Side-chain replacements in a nanobody against an Xcc1710-like protein

The target was an Xcc1710-like domain-containing protein from Aestuariivirga.

Target sequence: MSHRGPILALPSGIYAWNIDPLALAPADFSMVITEKAEIDLFLIGMGPEMARPPKPVRAALEAAGIMYDPMATGHAVSTYNLLLEEKRRVAAALIAVDFAA

Starting nanobody, numbered sequentially along the chain: QVQLQESGGGSVQAGGSLTLSCAASGYTSSIFMMGWFRQAPGKENEGVAAILGDEGLRTYADSVKGRFTISRDNAKDTVYLRMNSLKPEDTAIYYCASKSTPGRNFEGYDYWGQGTQVTVSS

Modelled complex:
């Protein structure tokens, strides 16, 4: 059931997201912040279940003025695709439902 | 090596619909994304839509958002492009392509199909 690991979907492309899912830090979101002018909503797939990102991450996103919404990863994928069909400018950062070894 | 085979092209009147298919074969486990590109006469090749293999995330060119839908049948390694509300400017040769690496949505595609003609008459 392993996936190809964490993924960052930005207006520019879909990238490998080189993070430690157990220790998210503000620097892990630097690419999102770089493209923030092109993003109306940033979805964060936190794994198999919804979880709140760590306080330092939340503070960095809020300071950058990014509208974000954490949720379970599967929900983030379906919400992302739905919003694209509605012509919304969305980005997503996705932690896999199980972590790669 | 990956081989890509398009089908489903043809002629339709403006406002009509058409669905393209792309069957992948060969070393398909190496595919990261599959996408559709098009080239109209006298114009450069442009990306239309692409889909991430495992997670099903999608991307679209602005000119086709809301009209075109990319989808995938994982059991058959087949990707589809459903084109609705077709306009004469959608007339082009449509190419299926695949890439093995992450990156920009419509860059770095390694393997290409032969193309299928779509003609939209007014």
């Amino acid at each position: 059931m392993s996936h190809r690991g964490p993924i960052l979907a930005l207006p520019s492309g879909i990238y490998a997201w080189n993070i430690d899912p157990l220790a998210l830090a503000p620097a892990d979101f630097s690419m999102v912040i770089t493209e923030k002018a092109e993003i109306d909503l940033f979805l964060i797939g936190m794994g198999p279940e919804m979880a709140r990102p760590p306080k330092p991450v939340r503070a960095a996103l809020e300071a950058a003025g990014i509208m974000y919404d954490p949720m379970a990863t599967g929900h983030a994928v379906s919400t992302y695709n739905l919003l694209l069909e509605e012509k919304r400018r969305v980005a997503a950062a996705l932690i896999a439902v199980d972590f790669a070894a | 090596q990956v081989q890509l085979q398009e089908s489903g092209g043809g002629s339709v009147q403006a406002g009509g619909s058409l669905t393209l298919s792309c069957a992948a074969s060969g070393y398909t486990s190496s595919i990261f994304m599959m996408g559709w590109f098009r080239q109209a006469p006298g114009k450069e090749n442009e990306g239309v839509a692409a889909i991430l293999g495992d997670e099903g995330l999608r991307t679209y060119a602005d000119s086709v958002k809301g009209r075109f839908t990319i989808s995938r049948d994982n059991a058959k390694d087949t990707v589809y492009l459903r084109m609705n509300s077709l306009k004469p400017e959608d007339t082009a040769i449509y190419y299926c392509a695949s890439k093995s690496t992450p990156g920009r949505n419509f860059e770095g595609y390694d393997y290409w199909g032969q193309g299928t003609q779509v003609t939209v008459s007014s």

All structures and changes in binding were computed, not measured.

The first variant replaced R with G at position 104 of the binder's CDR3, and compared with the starting design, it produced much looser predicted binding. R104 had only grazed the target's S12, G13 and Y15, yet with glycine the binder could not be placed reliably. Such light contacts hardly explained the loss, so arginine may have helped shape the loop. The starting sequence remained the working design.

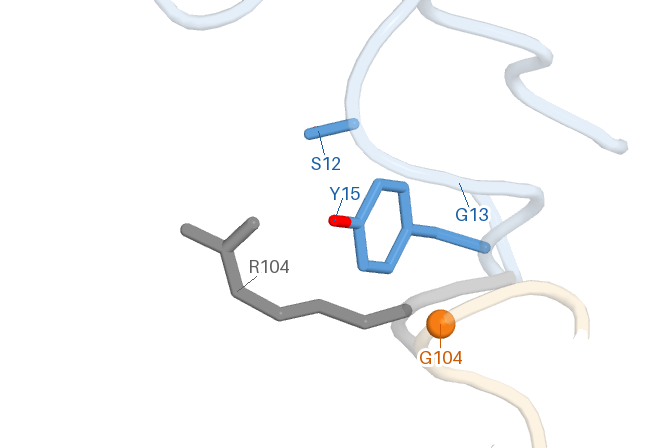
R to G at position 104 beside the target's S12, G13 and Y15, with the old side chain gray, the new one orange and target residues blue. Here and below, any dashes link polar atoms that lie close in one sampled model; some don't hold up in repeat predictions, and the text doesn't count them.

Introduced together, T to V at position 59 in CDR2 and N to L at position 105 in CDR3 had essentially no effect on predicted binding. T59 had brushed the target's L84, and valine also brushed I14 and Y80. Leucine lost asparagine's hydrogen bond to the backbone of the target's P11, but kept the backbone bond with S12 and the packing on G13. The P11 bond therefore seemed dispensable, unless valine compensated. Neither replacement was kept.

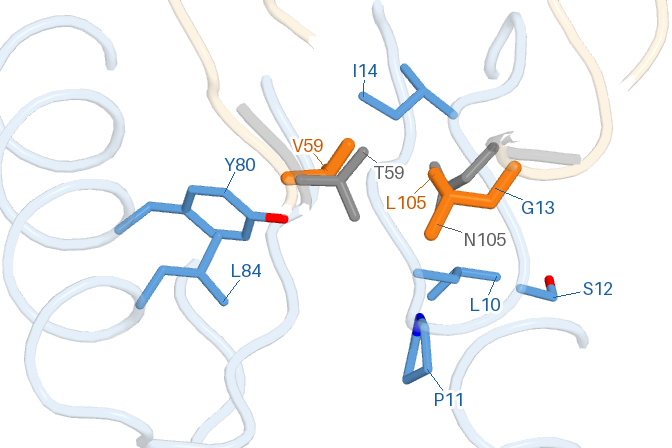
T to V at position 59 and N to L at position 105, with target residues P11, S12, G13 and L84.

For R to Y at position 104, combined with N to L at position 105, there was reason to expect far weaker binding. No dependable complex emerged, and the pair was dropped. Since L105 had been tolerated in the previous variant, suspicion fell on tyrosine, whose rigid, uncharged ring may have been a poor substitute for flexible arginine.

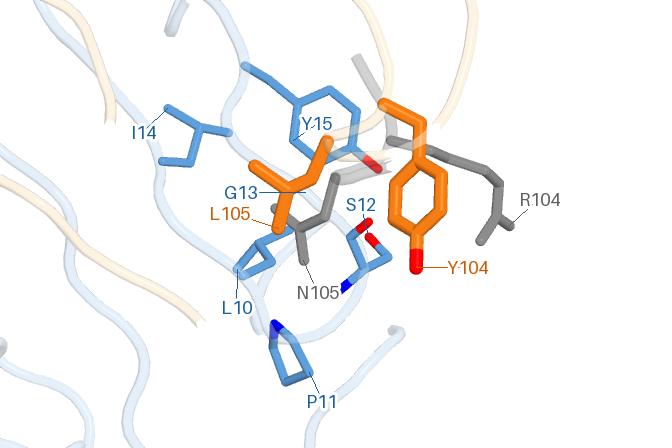
R to Y at position 104 and N to L at position 105, laid onto the earlier design's pose near the target's P11 through Y15.

Following G to Q at position 103, the target was predicted to be bound much worse than by the working design. The binder's G103 had made a backbone-to-backbone hydrogen bond with I14, on a target strand, while the glutamine variant had no settled position. Glycine permits close approach and unusual backbone angles, and this bond may have needed either.

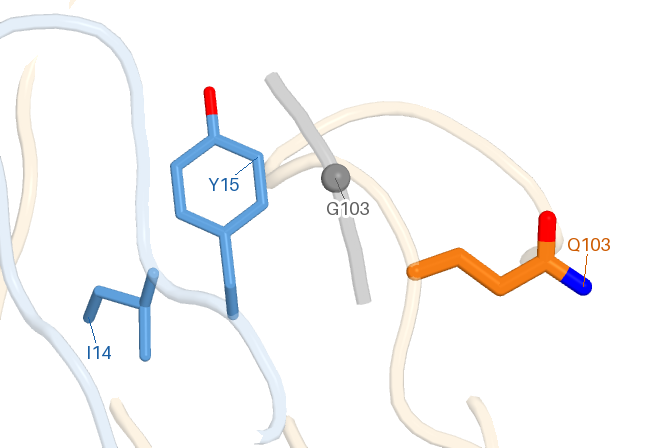
G to Q at position 103, with the target's I14 and Y15.

G to R at position 103 likely disfavored complex formation, also by a wide margin. The model could no longer position the binder with confidence against the target's I14. A long, positive side chain apparently served no better than a neutral one, and glycine stayed.

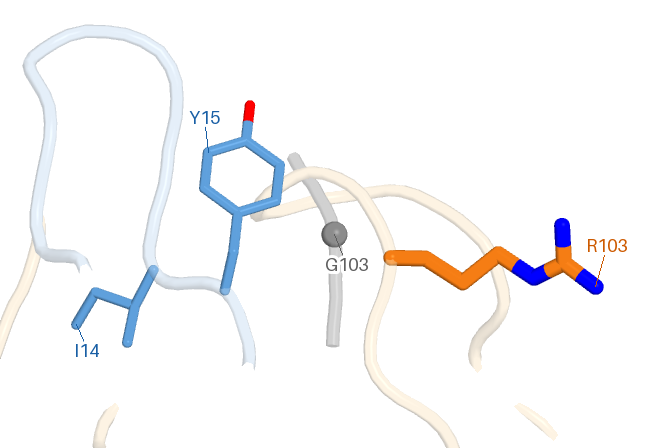
G to R at position 103, with the target's I14 and Y15.

Next came G to A at position 53, L to T at position 57 and N to Q at position 105, and the computed verdict was strongly detrimental. The binder's G53 had no steady contact, but L57 in CDR2 had packed against the target's I14, V77, Y80 and L94, a largely hydrophobic patch where strands met a helix. Short, polar threonine plausibly filled it poorly. With three replacements and no reliable complex, however, the cause remained open, and all were discarded.

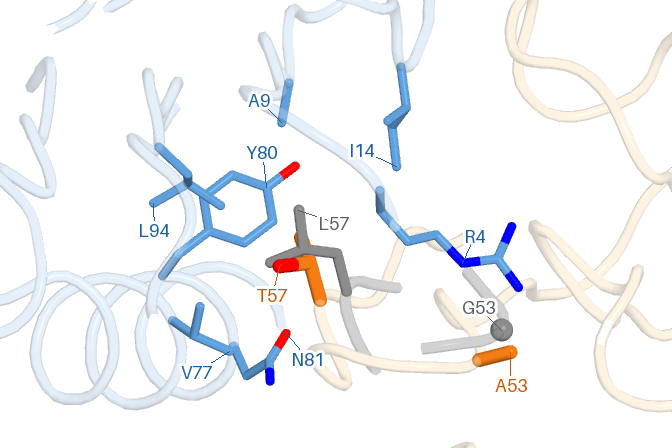
L to T at position 57 and G to A at position 53, with target residues R4, I14, V77, Y80 and L94.

G to E at position 103, compared with the working design, produced far looser predicted binding. Where glycine had bonded to the target's I14, no trustworthy arrangement remained. Neutral, positive and negative side chains had now fared alike, pointing to space or backbone geometry more than charge.

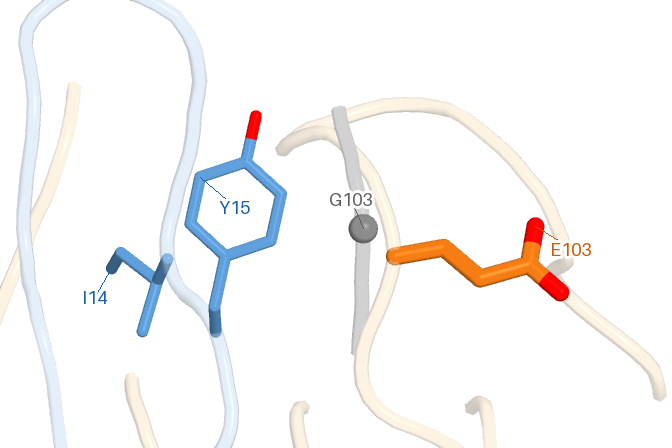
G to E at position 103, with the target's I14 and Y15.

When introduced together, I to Y at position 31, G to F at position 103 and R to F at position 104 severely impaired predicted binding, leaving the binder's placement uncertain. I31 in CDR1 had made no lasting contact. Losing either G103 or R104 had already been costly alone, so little could be learned about the tyrosine. The working design was still the starting one.

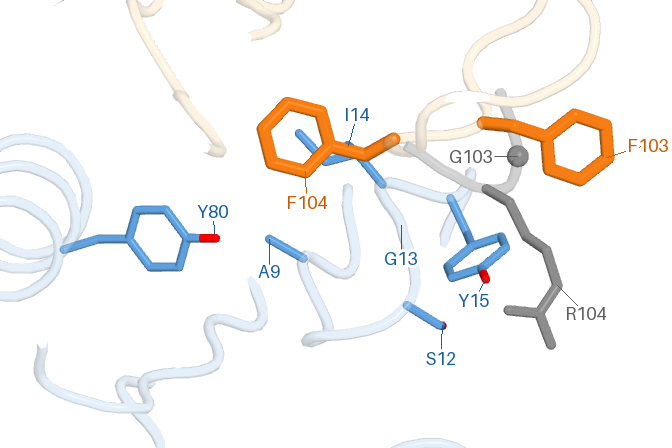
G to F at position 103 and R to F at position 104, laid onto the earlier design's pose near the target's S12 through Y15.

With D to F at position 54, R to K at position 58 and T to G at position 101, there was reason to expect stronger binding. D54 had scarcely reached the target's R4, whereas phenylalanine packed on both R4 and F99. An aromatic ring can lie against an arginine or another ring, which may have helped. Lysine preserved arginine's backbone hydrogen bond and packing with the target's N81, and its salt bridge with E85. Position 101 had no steady contact before or after, while the binder's framework residue Y60 gained packing on E85. No single replacement could be credited, and all three entered the working design.

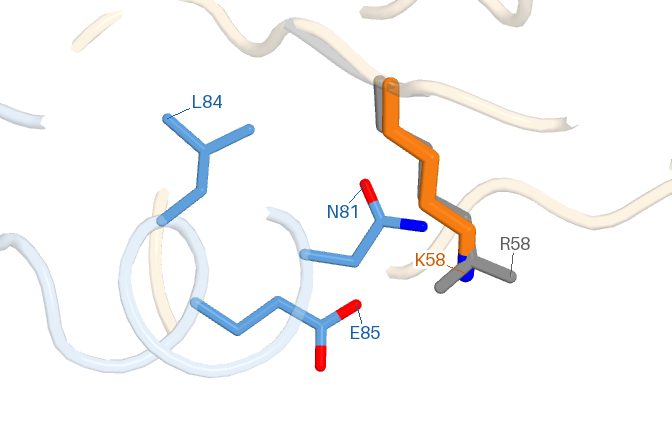
R to K at position 58, with the target's N81, L84 and E85.

After G to P at position 53 and T to N at position 59, the target was predicted to be bound better than by the working design. Neither glycine nor proline held a target contact, and asparagine, like threonine, only skimmed the target's L84. Farther away, the binder's P102 gained packing on the target's A16. Proline might have steadied CDR2, but the local contacts did not explain the gain. Both replacements were carried forward.

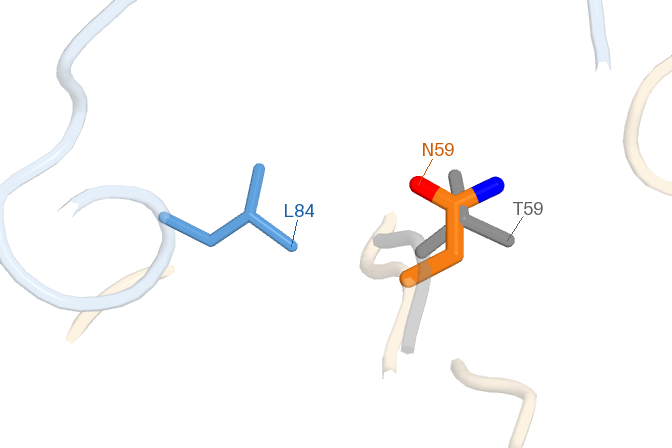
T to N at position 59, with the target's L84.

L to F at position 57 likely disfavored complex formation to a large degree. Phenylalanine retained leucine's packing on the target's V77, Y80 and L94 and added A9 and A92. So a residue could touch more of the target and still fare worse, perhaps because the broad ring strained a site suited to branched leucine. L57 stayed.

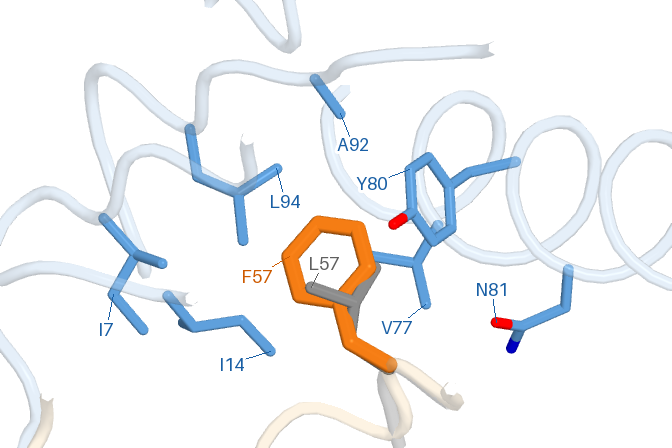
L to F at position 57, with the target's V77, Y80, A92 and L94.

The computed verdict on K to S at position 58 was strongly detrimental. Serine kept the backbone hydrogen bond to the target's N81 and added another, but lost lysine's packing there. The binder's Y60 also lost its contact with the target's E85, and P102 its contact with A16. A short, neutral side chain probably could not replace a long, positive one near acidic E85, and lysine was retained.

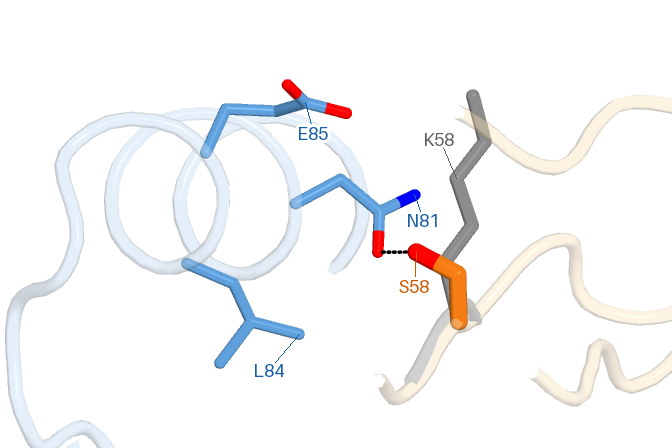
K to S at position 58, with the target's N81, L84 and E85.

E to I at position 55, when compared with the working design, produced tighter predicted binding. Glutamate had rested on the target's I7, whereas isoleucine packed on the helix residue V77, which the binder's L57 also touched. Trading a charge for a hydrophobic side chain beside this patch plausibly outweighed a lost contact between the binder's K65 and the target's K87. I55 joined the working design.

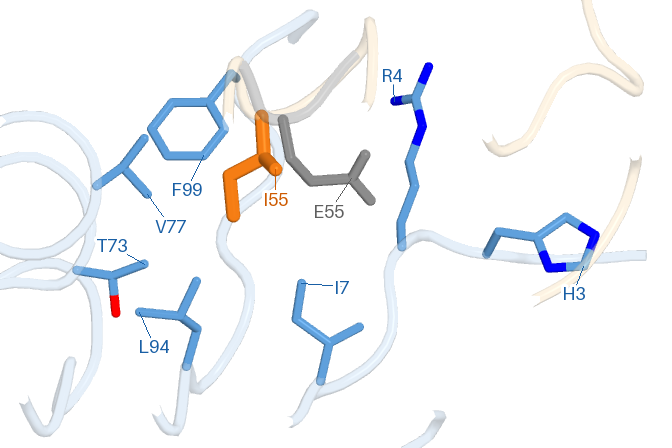
E to I at position 55, with the target's I7 and V77.

Introduced into this binder, S to Y at position 29, L to F at position 57 and R to H at position 104 sharply impaired predicted binding, and no convincing complex formed. S29 in CDR1 had only brushed the target's M1. F57 had already been harmful alone, as had losing R104, so the tyrosine could not be judged. None was kept.

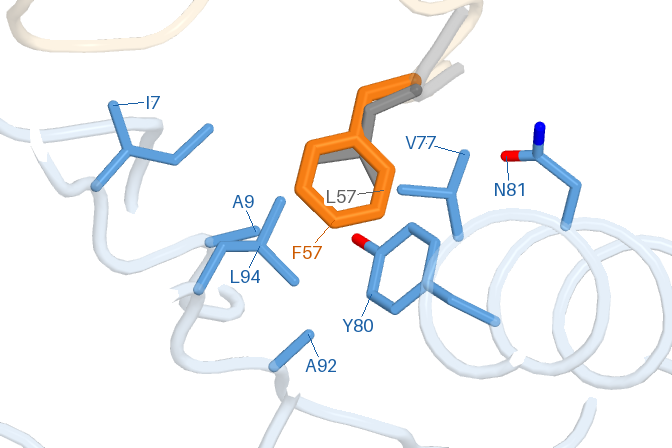
L to F at position 57, with the target's A9, V77, Y80 and L94.

For L to T at position 57 on its own, there was reason to expect much weaker binding. Leucine's packing on the target's V77, Y80 and L94 gave way to an unresolved placement. Threonine alone could thus have accounted for the earlier triple variant that contained it. With phenylalanine also disfavored, the site seemed to require both hydrophobicity and the proper size, and leucine remained.

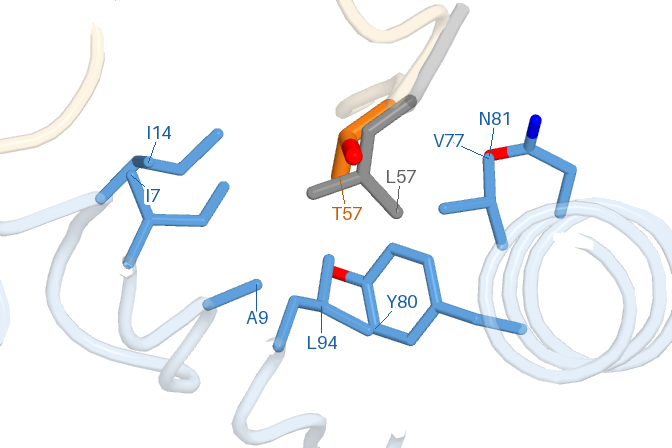
L to T at position 57, with the target's V77, Y80 and L94.

Following F to S at position 54, G to L at position 56 and G to L at position 103, the target was predicted to be bound far worse. These replacements removed the ring lying on the target's R4 and added bulk to two glycines whose backbones had bonded to its N81 and I14. The model found no reliable fit. Position 103 was an obvious suspect, but the effects could not be separated, and the variant was set aside.

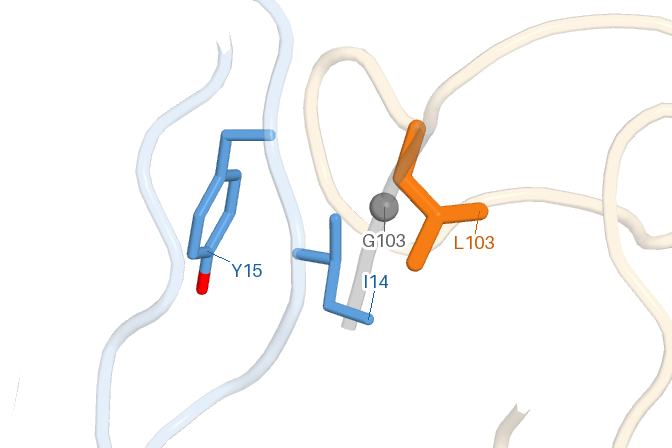
G to L at position 103, with the target's I14 and Y15.

The best design overall carried F54, K58, G101, P53, N59 and I55. Its predicted binding was far better than that of the start, and its interface was modelled with confidence.

Final sequence: QVQLQESGGGSVQAGGSLTLSCAASGYTSSIFMMGWFRQAPGKENEGVAAILPFIGLKNYADSVKGRFTISRDNAKDTVYLRMNSLKPEDTAIYYCASKSGPGRNFEGYDYWGQGTQVTVSS

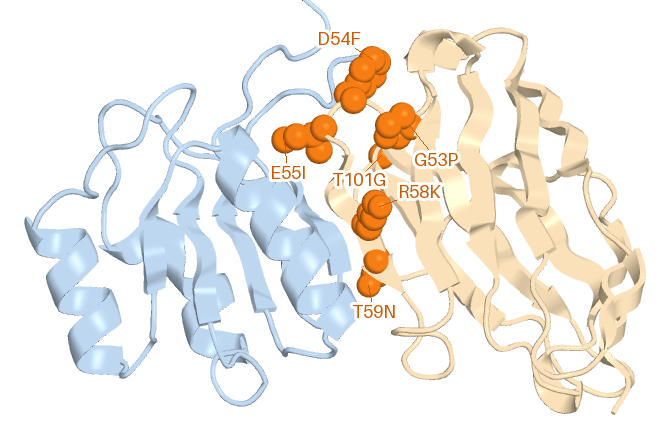
The whole final complex, with the target pale blue, the binder pale orange and side chains that differ from the start as orange spheres.

Taken together, the predictions favored a binder that held two neighboring surfaces. Along the target's P11 to A16, CDR3 supplied backbone hydrogen bonds from G103 and N105 and packing from P102, while the binder's F32, M33 and L52 covered I14. Position 103 needed glycine, and 104 did best with arginine despite its light contacts, whereas 105 appeared more tolerant.

On the target's helix and adjoining strands, the predictions favored leucine at binder position 57 against V77, Y80 and L94, with hydrophobic isoleucine at 55. They favored a long, positive residue at 58 beside the target's N81 and E85, flanked by the backbone bond from the binder's G56 and the packing and hydrogen bonding of its Y60. An aromatic ring at 54 against the target's R4 was promising, though never tested alone. The replacements to avoid were any side chain at 103, loss of arginine at 104, a small polar or bulky aromatic residue at 57, and a short, neutral one at 58.